The starting design was a 123-residue nanobody with no dependable position on its target, a DUF5615 domain-containing protein from Halobacteriaceae. All the complexes described here were modelled, and the binding outcomes are predictions drawn from them, not measurements.

Target sequence: MVSSDMPPSEEAREIFTDLGYEVTGDAENSFRAAREWKEIDVLAVTDDVRTDEGDRMRCFVTWNDHVDRLERVLAAEEHGAEWAVIGVAEDGDYEVARAPPTA

Starting nanobody: EVQLVESGGGVVQPGGSLRLSCAASGFTISDDDMYWYRQAAGIERELIAAIFDDGSLFYVDSVKGRFTISRDNSENTMYLQMNSLRAEDTGLYYCARLSGLRGALRGEAGKIWGQGTLVTVSS

Structure prediction before any mutation:
């Protein structure tokens, strides 16, 4: 089954687990990643609008061919907290497309 | 080779100040999450301060207002300014690194430790 319309939820969980985060949460396409006082709300998306809640850093994870559109949408909106975008290939390789600026 | 080297420890009287340095090589410090830990004799290392790849800062309550973590990206070095030192601040101070989001592109996960620098606060 080919499902490029399905968000990369398992891929996102694997990425953050491999980076040493503890992943928690019940939702299918979102979770909390926590490590040594750092907490990130992670959202796996495709064409869906992202949530606009929370004052914690958010990381949006999507397929590589959705990254440019997603980044443009997010950049056009106001955010109360920092945000990041990760693009994922179908083989599981990933790239941070946007990260918050350094201090 | 990825390496962290602490320096700046020494002997100081209560109420004094020290500035610790953590020089990094083999990676870009601003891509990652950076931490200071300390270890008193007979006790496990405790996390005392952090500066994350987005610049946000954390401190344990016992050092808030007295210690300031910072980094100099051009020198690839993290600092801990320690003021109003107390006897209970005595210990071996370590810096540590975990891969941040930018650092994840290089495939370097896992915590990396320095060798530590000794701080002794005594009258």
């Amino acid at each position: 089954m080919v499902s490029s319309d399905m968000p990369p939820s398992e891929e996102a969980r694997e990425i953050f687990t491999d980076l040493g985060y503890e992943v928690t949460g019940d939702a299918e396409n979102s979770f909390r990643a926590a490590r040594e006082w750092k907490e990130i709300d992670v959202l796996a998306v495709t064409d869906d609008v992202r949530t606009d809640e929370g004052d914690r850093m958010r990381c949006f994870v999507t397929w590589n061919d959705h990254v440019d559109r997603l980044e443009r949408v997010l950049a056009a909106e106001e955010h109360g907290a920092e945000w990041a975008v990760i693009g994922v290939a179908e083989d599981g390789d990933y790239e941070v497309a946007r990260a918050p600026p350094t201090a | 080779e990825v390496q962290l080297v602490e320096s700046g420890g020494g002997v100081v009287q209560p109420g004094g100040s020290l500035r610790l340095s953590c020089a990094a090589s083999g990676f870009t410090i601003s891509d990652d999450d950076m931490y200071w830990y300390r270890q008193a004799a007979g006790i496990e290392r405790e996390l005392i301060a952090a500066i994350f790849d987005d610049g946000s800062l954390f401190y344990v309550d016992s050092v808030k207002g007295r210690f300031t973590i910072s980094r100099d990206n051009s020198e690839n070095t993290m600092y801990l300014q320690m003021n109003s030192l107390r006897a209970e601040d005595t210990g071996l101070y370590y810096c540590a690194r975990l891969s941040g989001l930018r650092g994840a592109l290089r495939g370097e996960a896992g915590k990396i430790w320095g060798q530590g620098t000794l701080v002794t606060v005594s009258s």

Residues are numbered sequentially along each chain, not by an antibody convention. Each round made one swap in the parent sequence, meaning the best design up to that point.

The first round tried Ser30Ala, and the predicted verdict was neutral. Removing this hydroxyl from CDR1, the first of the binder's three binding loops, left the complex as uncertain as before, so there were no contacts to interpret. Ser30 stayed.

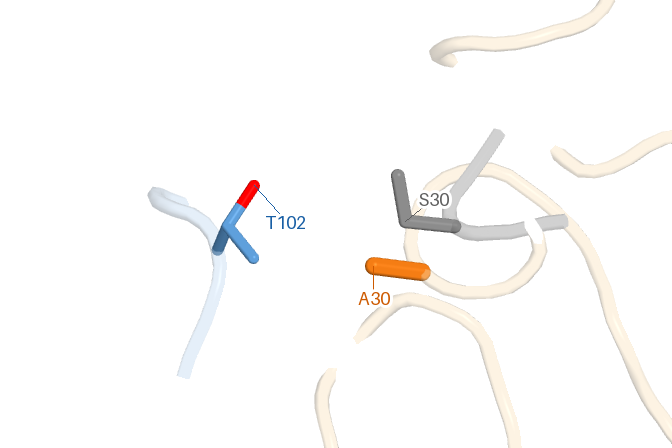
Ser30Ala is shown near target Thr102, with the old side chain gray, the new one orange and the target blue. In every panel, a dashed line is a polar contact in that particular model; the discussion ignores those that don't recur across predictions.

With Arg102Ala, the binder was predicted to hold the target less strongly. The swap cut a long, charged CDR3 side chain back to a methyl group. Losing polarity may have mattered, but neither version docked reliably enough to identify a partner, and arginine was kept.

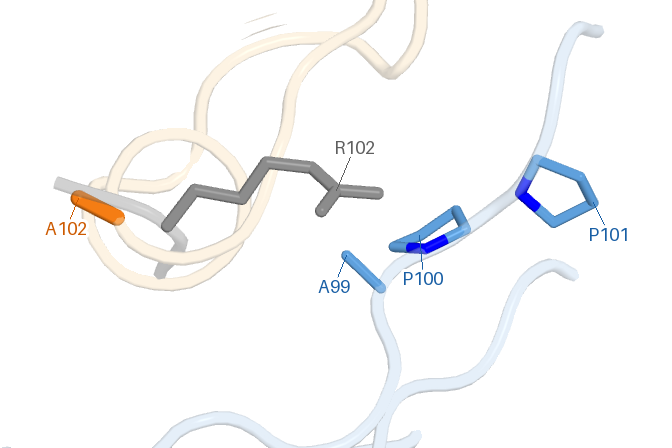
Arg102Ala is shown with target Ala99, Pro100 and Pro101.

The binder carrying Arg102Leu was expected to bind less avidly than the parent sequence. Leucine preserved more bulk than alanine, which suggested that size alone could not stand in for arginine. The placement remained uncertain, and the swap was dropped.

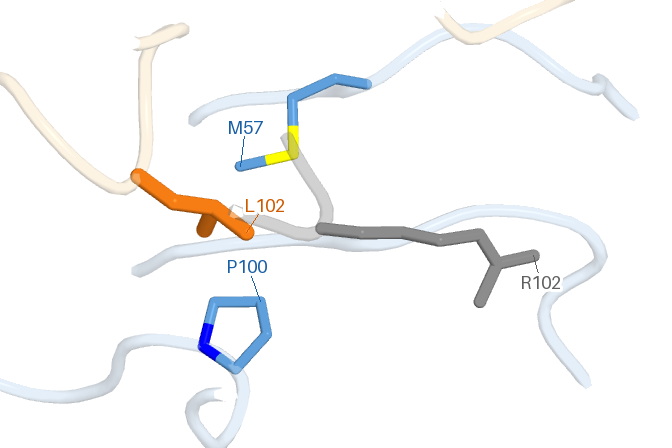
Arg102Leu is shown with target Met57 and Pro100, the old binder overlaid on the new pose.

Leu98Gly probably impaired binding, according to the prediction. Glycine removed a hydrophobic side chain from CDR3 and gave the backbone more freedom, either of which could have been costly. Without a settled complex the two could not be separated. Leu98 stayed.

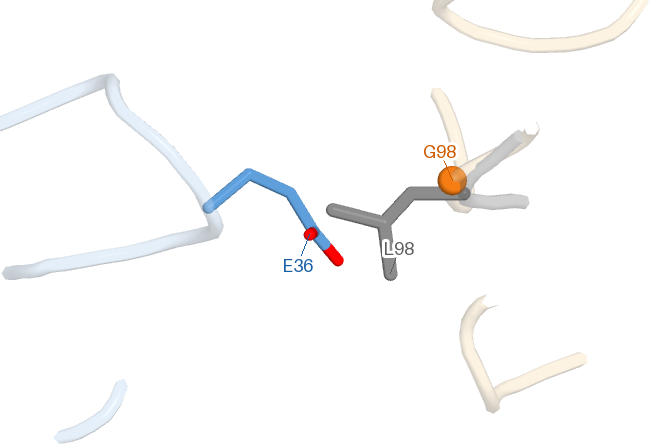
Leu98Gly is shown with target Glu36, the old binder overlaid on the new pose.

Phe52Leu was computed to be beneficial for binding. The nanobody now took up a credible position, with Leu52 in CDR2 just grazing target Trp37 and Lys38. Such light contact suggested that the smaller side chain made room for docking more than it supplied any grip of its own. This variant became the parent sequence.

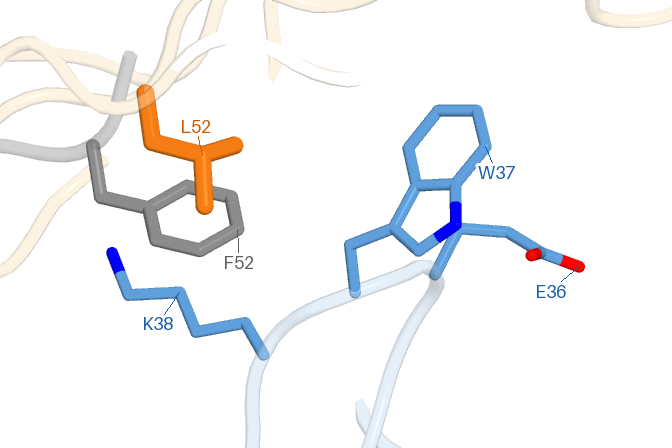
Phe52Leu is shown with target Glu36, Trp37 and Lys38.

The Gly100Asn variant's modelled affinity was far lower than that of the parent sequence. Gly100 in CDR3 had brushed target Arg35 and Lys38, and with asparagine the binder no longer had a clear placement. The loop may have needed glycine's small size or its unusual range of backbone angles. Glycine was retained.

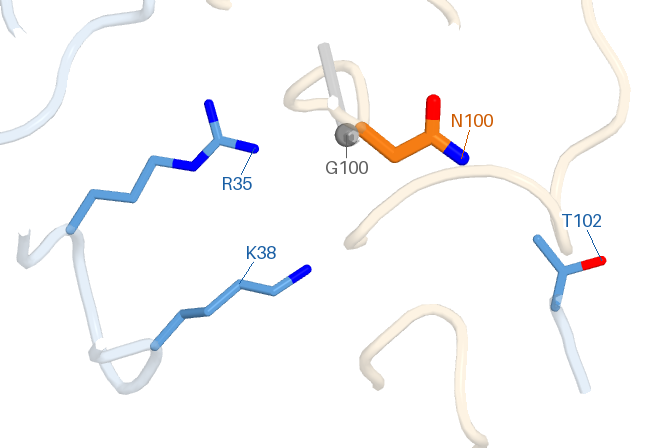
Gly100Asn is shown with target Arg35, Lys38 and Thr102.

Next came Leu105Gln, and the verdict was a predicted loss. Leu105 in CDR3 had lightly touched target Tyr94 and Val96, whereas glutamine found no lasting partner and the binder sat differently. A polar amide was perhaps a poorer neighbour for those largely hydrophobic residues. Leucine stayed.

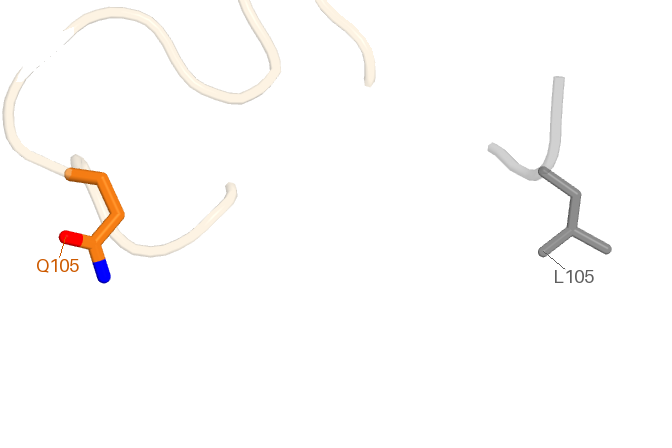
Leu105Gln is shown with the old binder overlaid on the new pose and no target residue close enough to draw.

Edited by Phe58Lys, the binder was predicted to bind more strongly. Both side chains at this CDR2 position rested against target Trp37. Lysine can lay its hydrocarbon stem along an indole ring while its charged tip faces water or the ring itself, which may have helped, although the contact partner was unchanged. Lys58 was carried forward alongside Leu52.

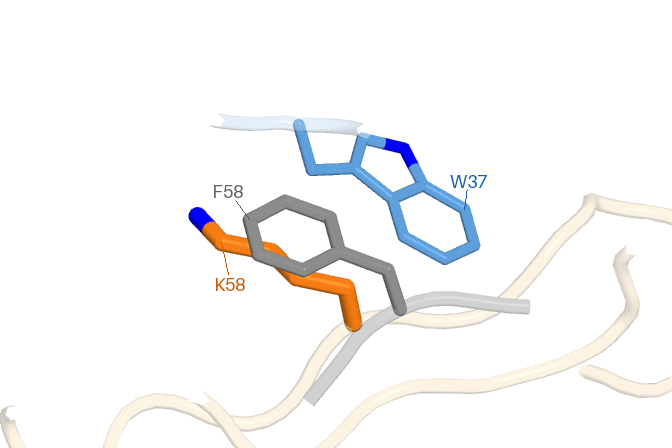
Phe58Lys is shown with target Trp37.

The Gly103Ala binder was expected to bind far less avidly than the parent sequence. Neither residue at this CDR3 position made steady contact with the target. Next door, however, binder Arg102 lost its hydrogen bond to the backbone of target Pro101, along with its hydrogen bond and packing with target Thr102. The added methyl plausibly reshaped the loop, and the swap was discarded.

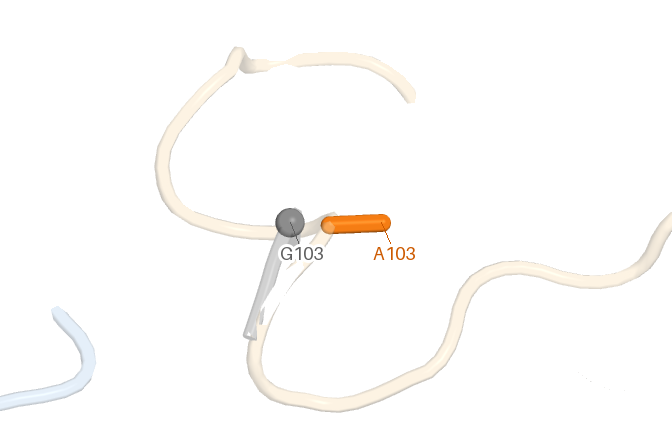
Gly103Ala is shown with no target residue close enough to draw.

Arg97Lys probably improved binding, going by the prediction. This position at the base of CDR3 kept its positive charge and had no persistent target contact before or after, so the contacts did not explain the gain. An indirect effect on the loop was possible. Lys97 joined Leu52 and Lys58 in the parent sequence.

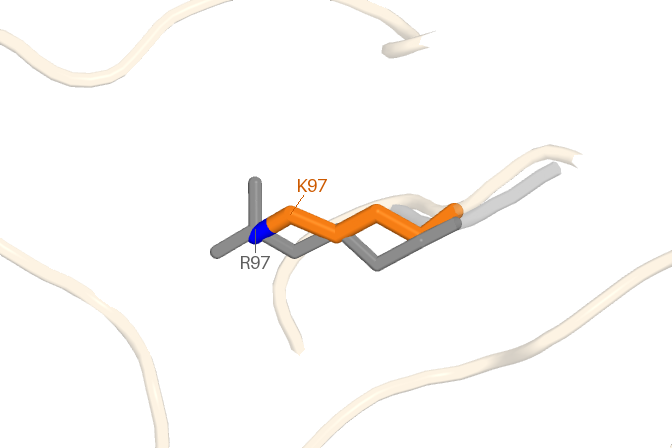
Arg97Lys is shown with no target residue within drawing range.

Arg102Phe was computed to be highly detrimental to binding. Arginine had hydrogen-bonded to target Thr102 and the backbone of target Pro100 and Pro101, while lying against Pro101 and Thr102. Phenylalanine leaned on target Ala99 instead, and the binder shifted.

Binder Tyr35 gained a hydrogen bond to the backbone of target Glu36, and binder Leu101 met target Ile40 and Met57. Meanwhile, target Arg35 lost its salt bridge with binder Asp33, its packing with binder Leu98 and its hydrogen bond to the backbone of binder Ser99. The new contacts apparently did not compensate, and Arg102 stayed.

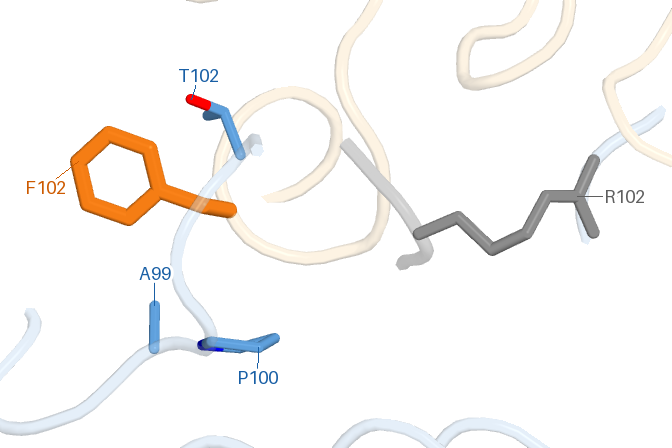
Arg102Phe is shown with target Ala99, Pro100 and Thr102, the old binder overlaid on the new pose.

The Asp53Glu variant's affinity appeared lower in the prediction. Both acids formed a salt bridge from CDR2 to target Lys38, but with glutamate the adjacent binder Leu52 lost its packing against target Trp37. The extra methylene may have preserved the charge pair at the expense of the local fit. Aspartate was kept.

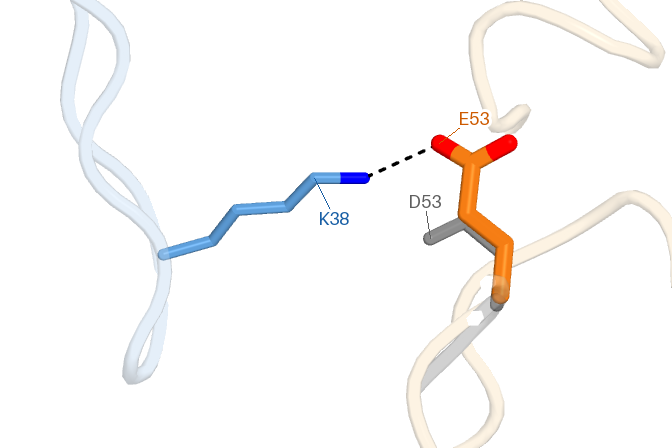
Asp53Glu is shown with target Lys38.

For Arg102Ile, the verdict was a large predicted loss. Isoleucine traded arginine's contacts for packing against target Ala99, and the binder moved. Binder Tyr35 hydrogen-bonded to the backbone of target Glu36, while binder Leu101 met target Ile40 and made a backbone hydrogen bond to target Glu82. Binder Asp33, Leu98 and Ser99 again lost their hold on target Arg35, suggesting that a bulky hydrophobe here encouraged a poorer arrangement. The parent sequence stood.

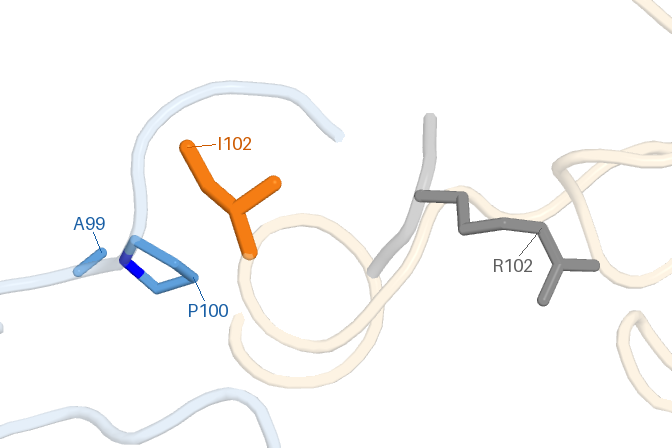
Arg102Ile is shown with target Ala99 and Pro100, the old binder overlaid on the new pose.

With Tyr35Arg, the binder was predicted to bind less strongly. The new CDR1 arginine kept tyrosine's packing against target Glu36 and added a salt bridge to it, but also came near the like charge of target Arg35. Binder Lys111 lost its own bridge to Glu36, and binder Gly110 lost its backbone hydrogen bond with target Asp18, although binder Ala104 gained contact with target Leu19. Repulsion and the lost bonds may have outweighed the additions. Tyr35 stayed.

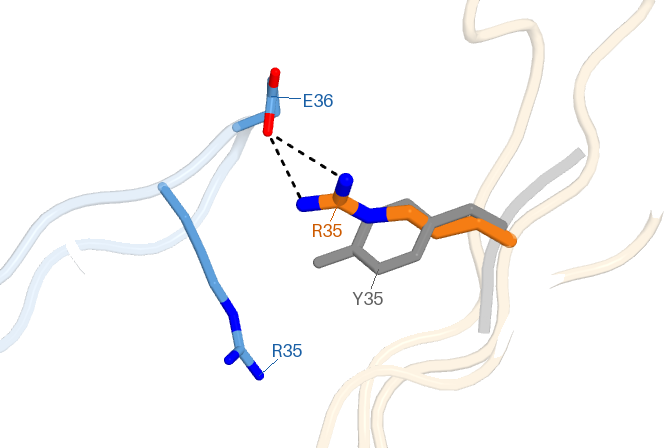
Tyr35Arg is shown with target Arg35 and Glu36.

The Leu105Val binder was expected to bind about as avidly as the parent sequence. Both side chains only skimmed target Tyr94, and binder Ala109 picked up a contact with target Asp18. Set beside the glutamine result, this suggested that hydrophobic character mattered more here than exact size. With no clear gain, leucine remained.

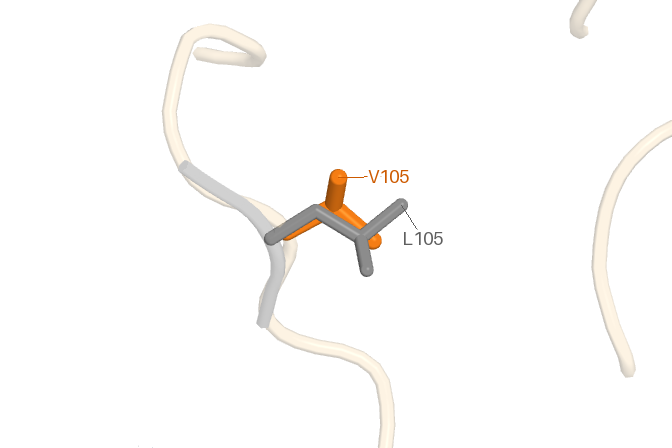
Leu105Val is shown with no target residue near enough to draw.

Leu98Phe was predicted to impair binding severely. The ring kept leucine's contact with target Arg35 and also reached target Gly20, while binder Tyr35 gained a hydrogen bond to the backbone of target Glu36. These added contacts did not account for the loss, though the ring may have fitted the space awkwardly. The swap was dropped.

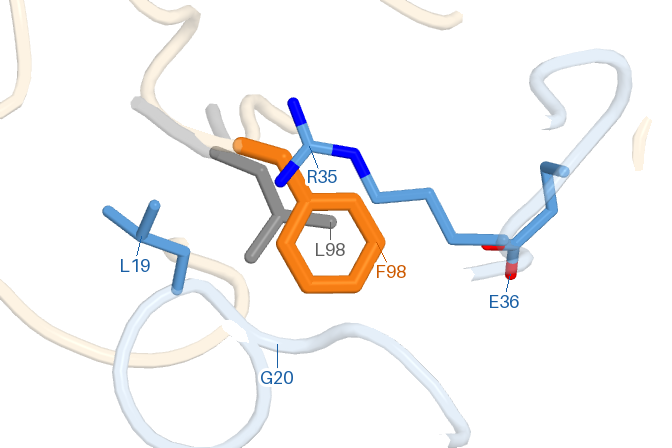
Leu98Phe is shown with target Leu19, Gly20, Arg35 and Glu36.

Leu98Ile was computed to be strongly detrimental relative to the parent sequence. Both isomers lay against target Arg35, so the contacts offered no explanation. Isoleucine branches closer to the backbone, and together with the glycine and phenylalanine results this pointed to a need for leucine's particular shape. Leu98 was retained.

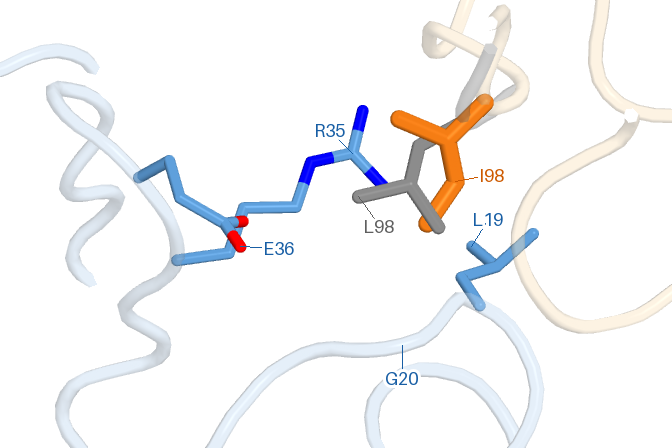
Leu98Ile is shown with target Leu19, Gly20, Arg35 and Glu36.

The Asp53Tyr variant's modelled affinity was far lower. A large, neutral ring replaced the acid that had paired with target Lys38, and the complex became uncertain. Given the milder loss with glutamate, both charge and short reach seemed to count here. Asp53 stayed.

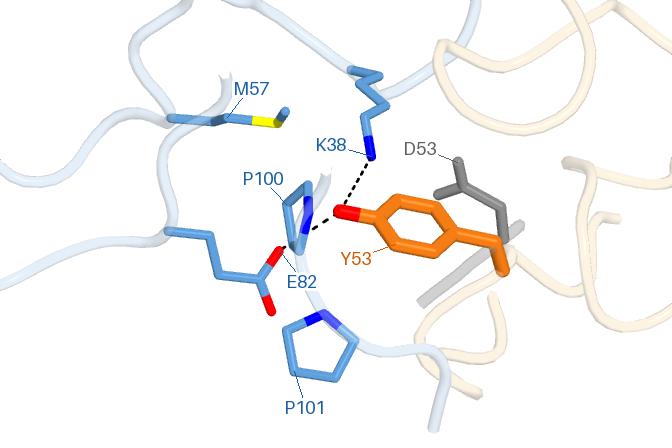
Asp53Tyr is shown with target Lys38, Met57, Glu82, Pro100 and Pro101.

For Arg102Thr, the predicted verdict was neutral. The binder's threonine rested against target Thr102 without arginine's hydrogen bonds, and binder Arg106 lost its packing and salt bridge with target Asp93. Those interactions therefore seemed dispensable in this variant. Since alanine, leucine, phenylalanine and isoleucine had all fared worse than arginine, polarity may have mattered more than charge or any single bond. The parent sequence was unchanged.

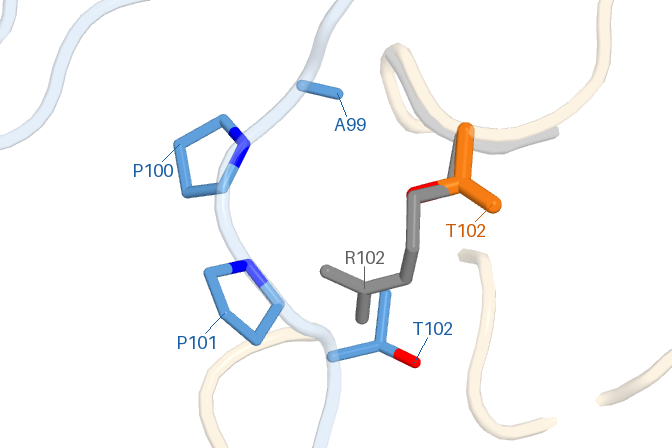
Arg102Thr is shown with target Ala99, Pro100, Pro101 and Thr102.

The best design overall was Phe52Leu + Phe58Lys + Arg97Lys. It was predicted to bind far better than the starting nanobody, through a confidently modelled interface.

Final sequence: EVQLVESGGGVVQPGGSLRLSCAASGFTISDDDMYWYRQAAGIERELIAAILDDGSLKYVDSVKGRFTISRDNSENTMYLQMNSLRAEDTGLYYCAKLSGLRGALRGEAGKIWGQGTLVTVSS

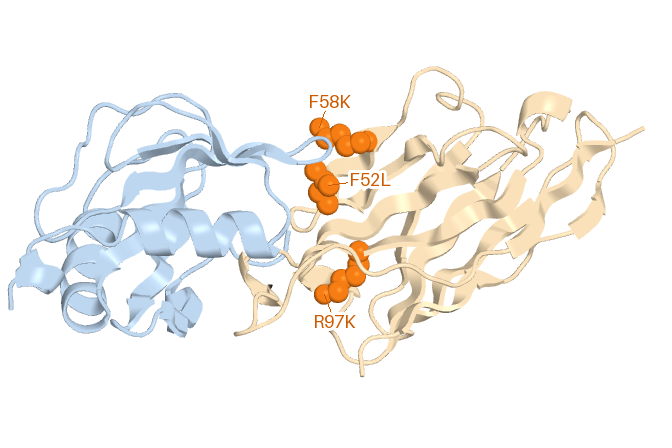
The whole final complex is shown with the target pale blue, the binder pale orange and the side chains that differ from the start as orange spheres.

The predictions favored a binder built around the target's stretch from Arg35 to Lys38. Binder Asp33 formed salt bridges with both of those basic residues, and the short acid Asp53 also paired with Lys38. Binder Leu98 and the Ser99 backbone held target Arg35, while binder Tyr35, Tyr37, Leu47 and Lys111 met target Glu36. Target Trp37 lay among binder Leu47, Ala50, Leu52, Lys58 and Val60, with leucine at 52 and lysine at 58 each preferred to phenylalanine. Further out, binder Arg102 reached target Pro100 to Thr102, binder Arg106 met target Asp93, and binder Gly110 bonded to target Asp18. Many of these positions were never varied, so their importance rested on the modelled contacts alone.

Within the binder's CDR3, the predictions favored lysine at 97, leucine at 98, glycine at 100 and 103, a polar arginine or threonine at 102, and a hydrophobic leucine or valine at 105. They argued against nonpolar residues at binder position 102, longer or bulkier ones at 53, a reshaped side chain at 98 and arginine at 35, even when the swap brought new contacts.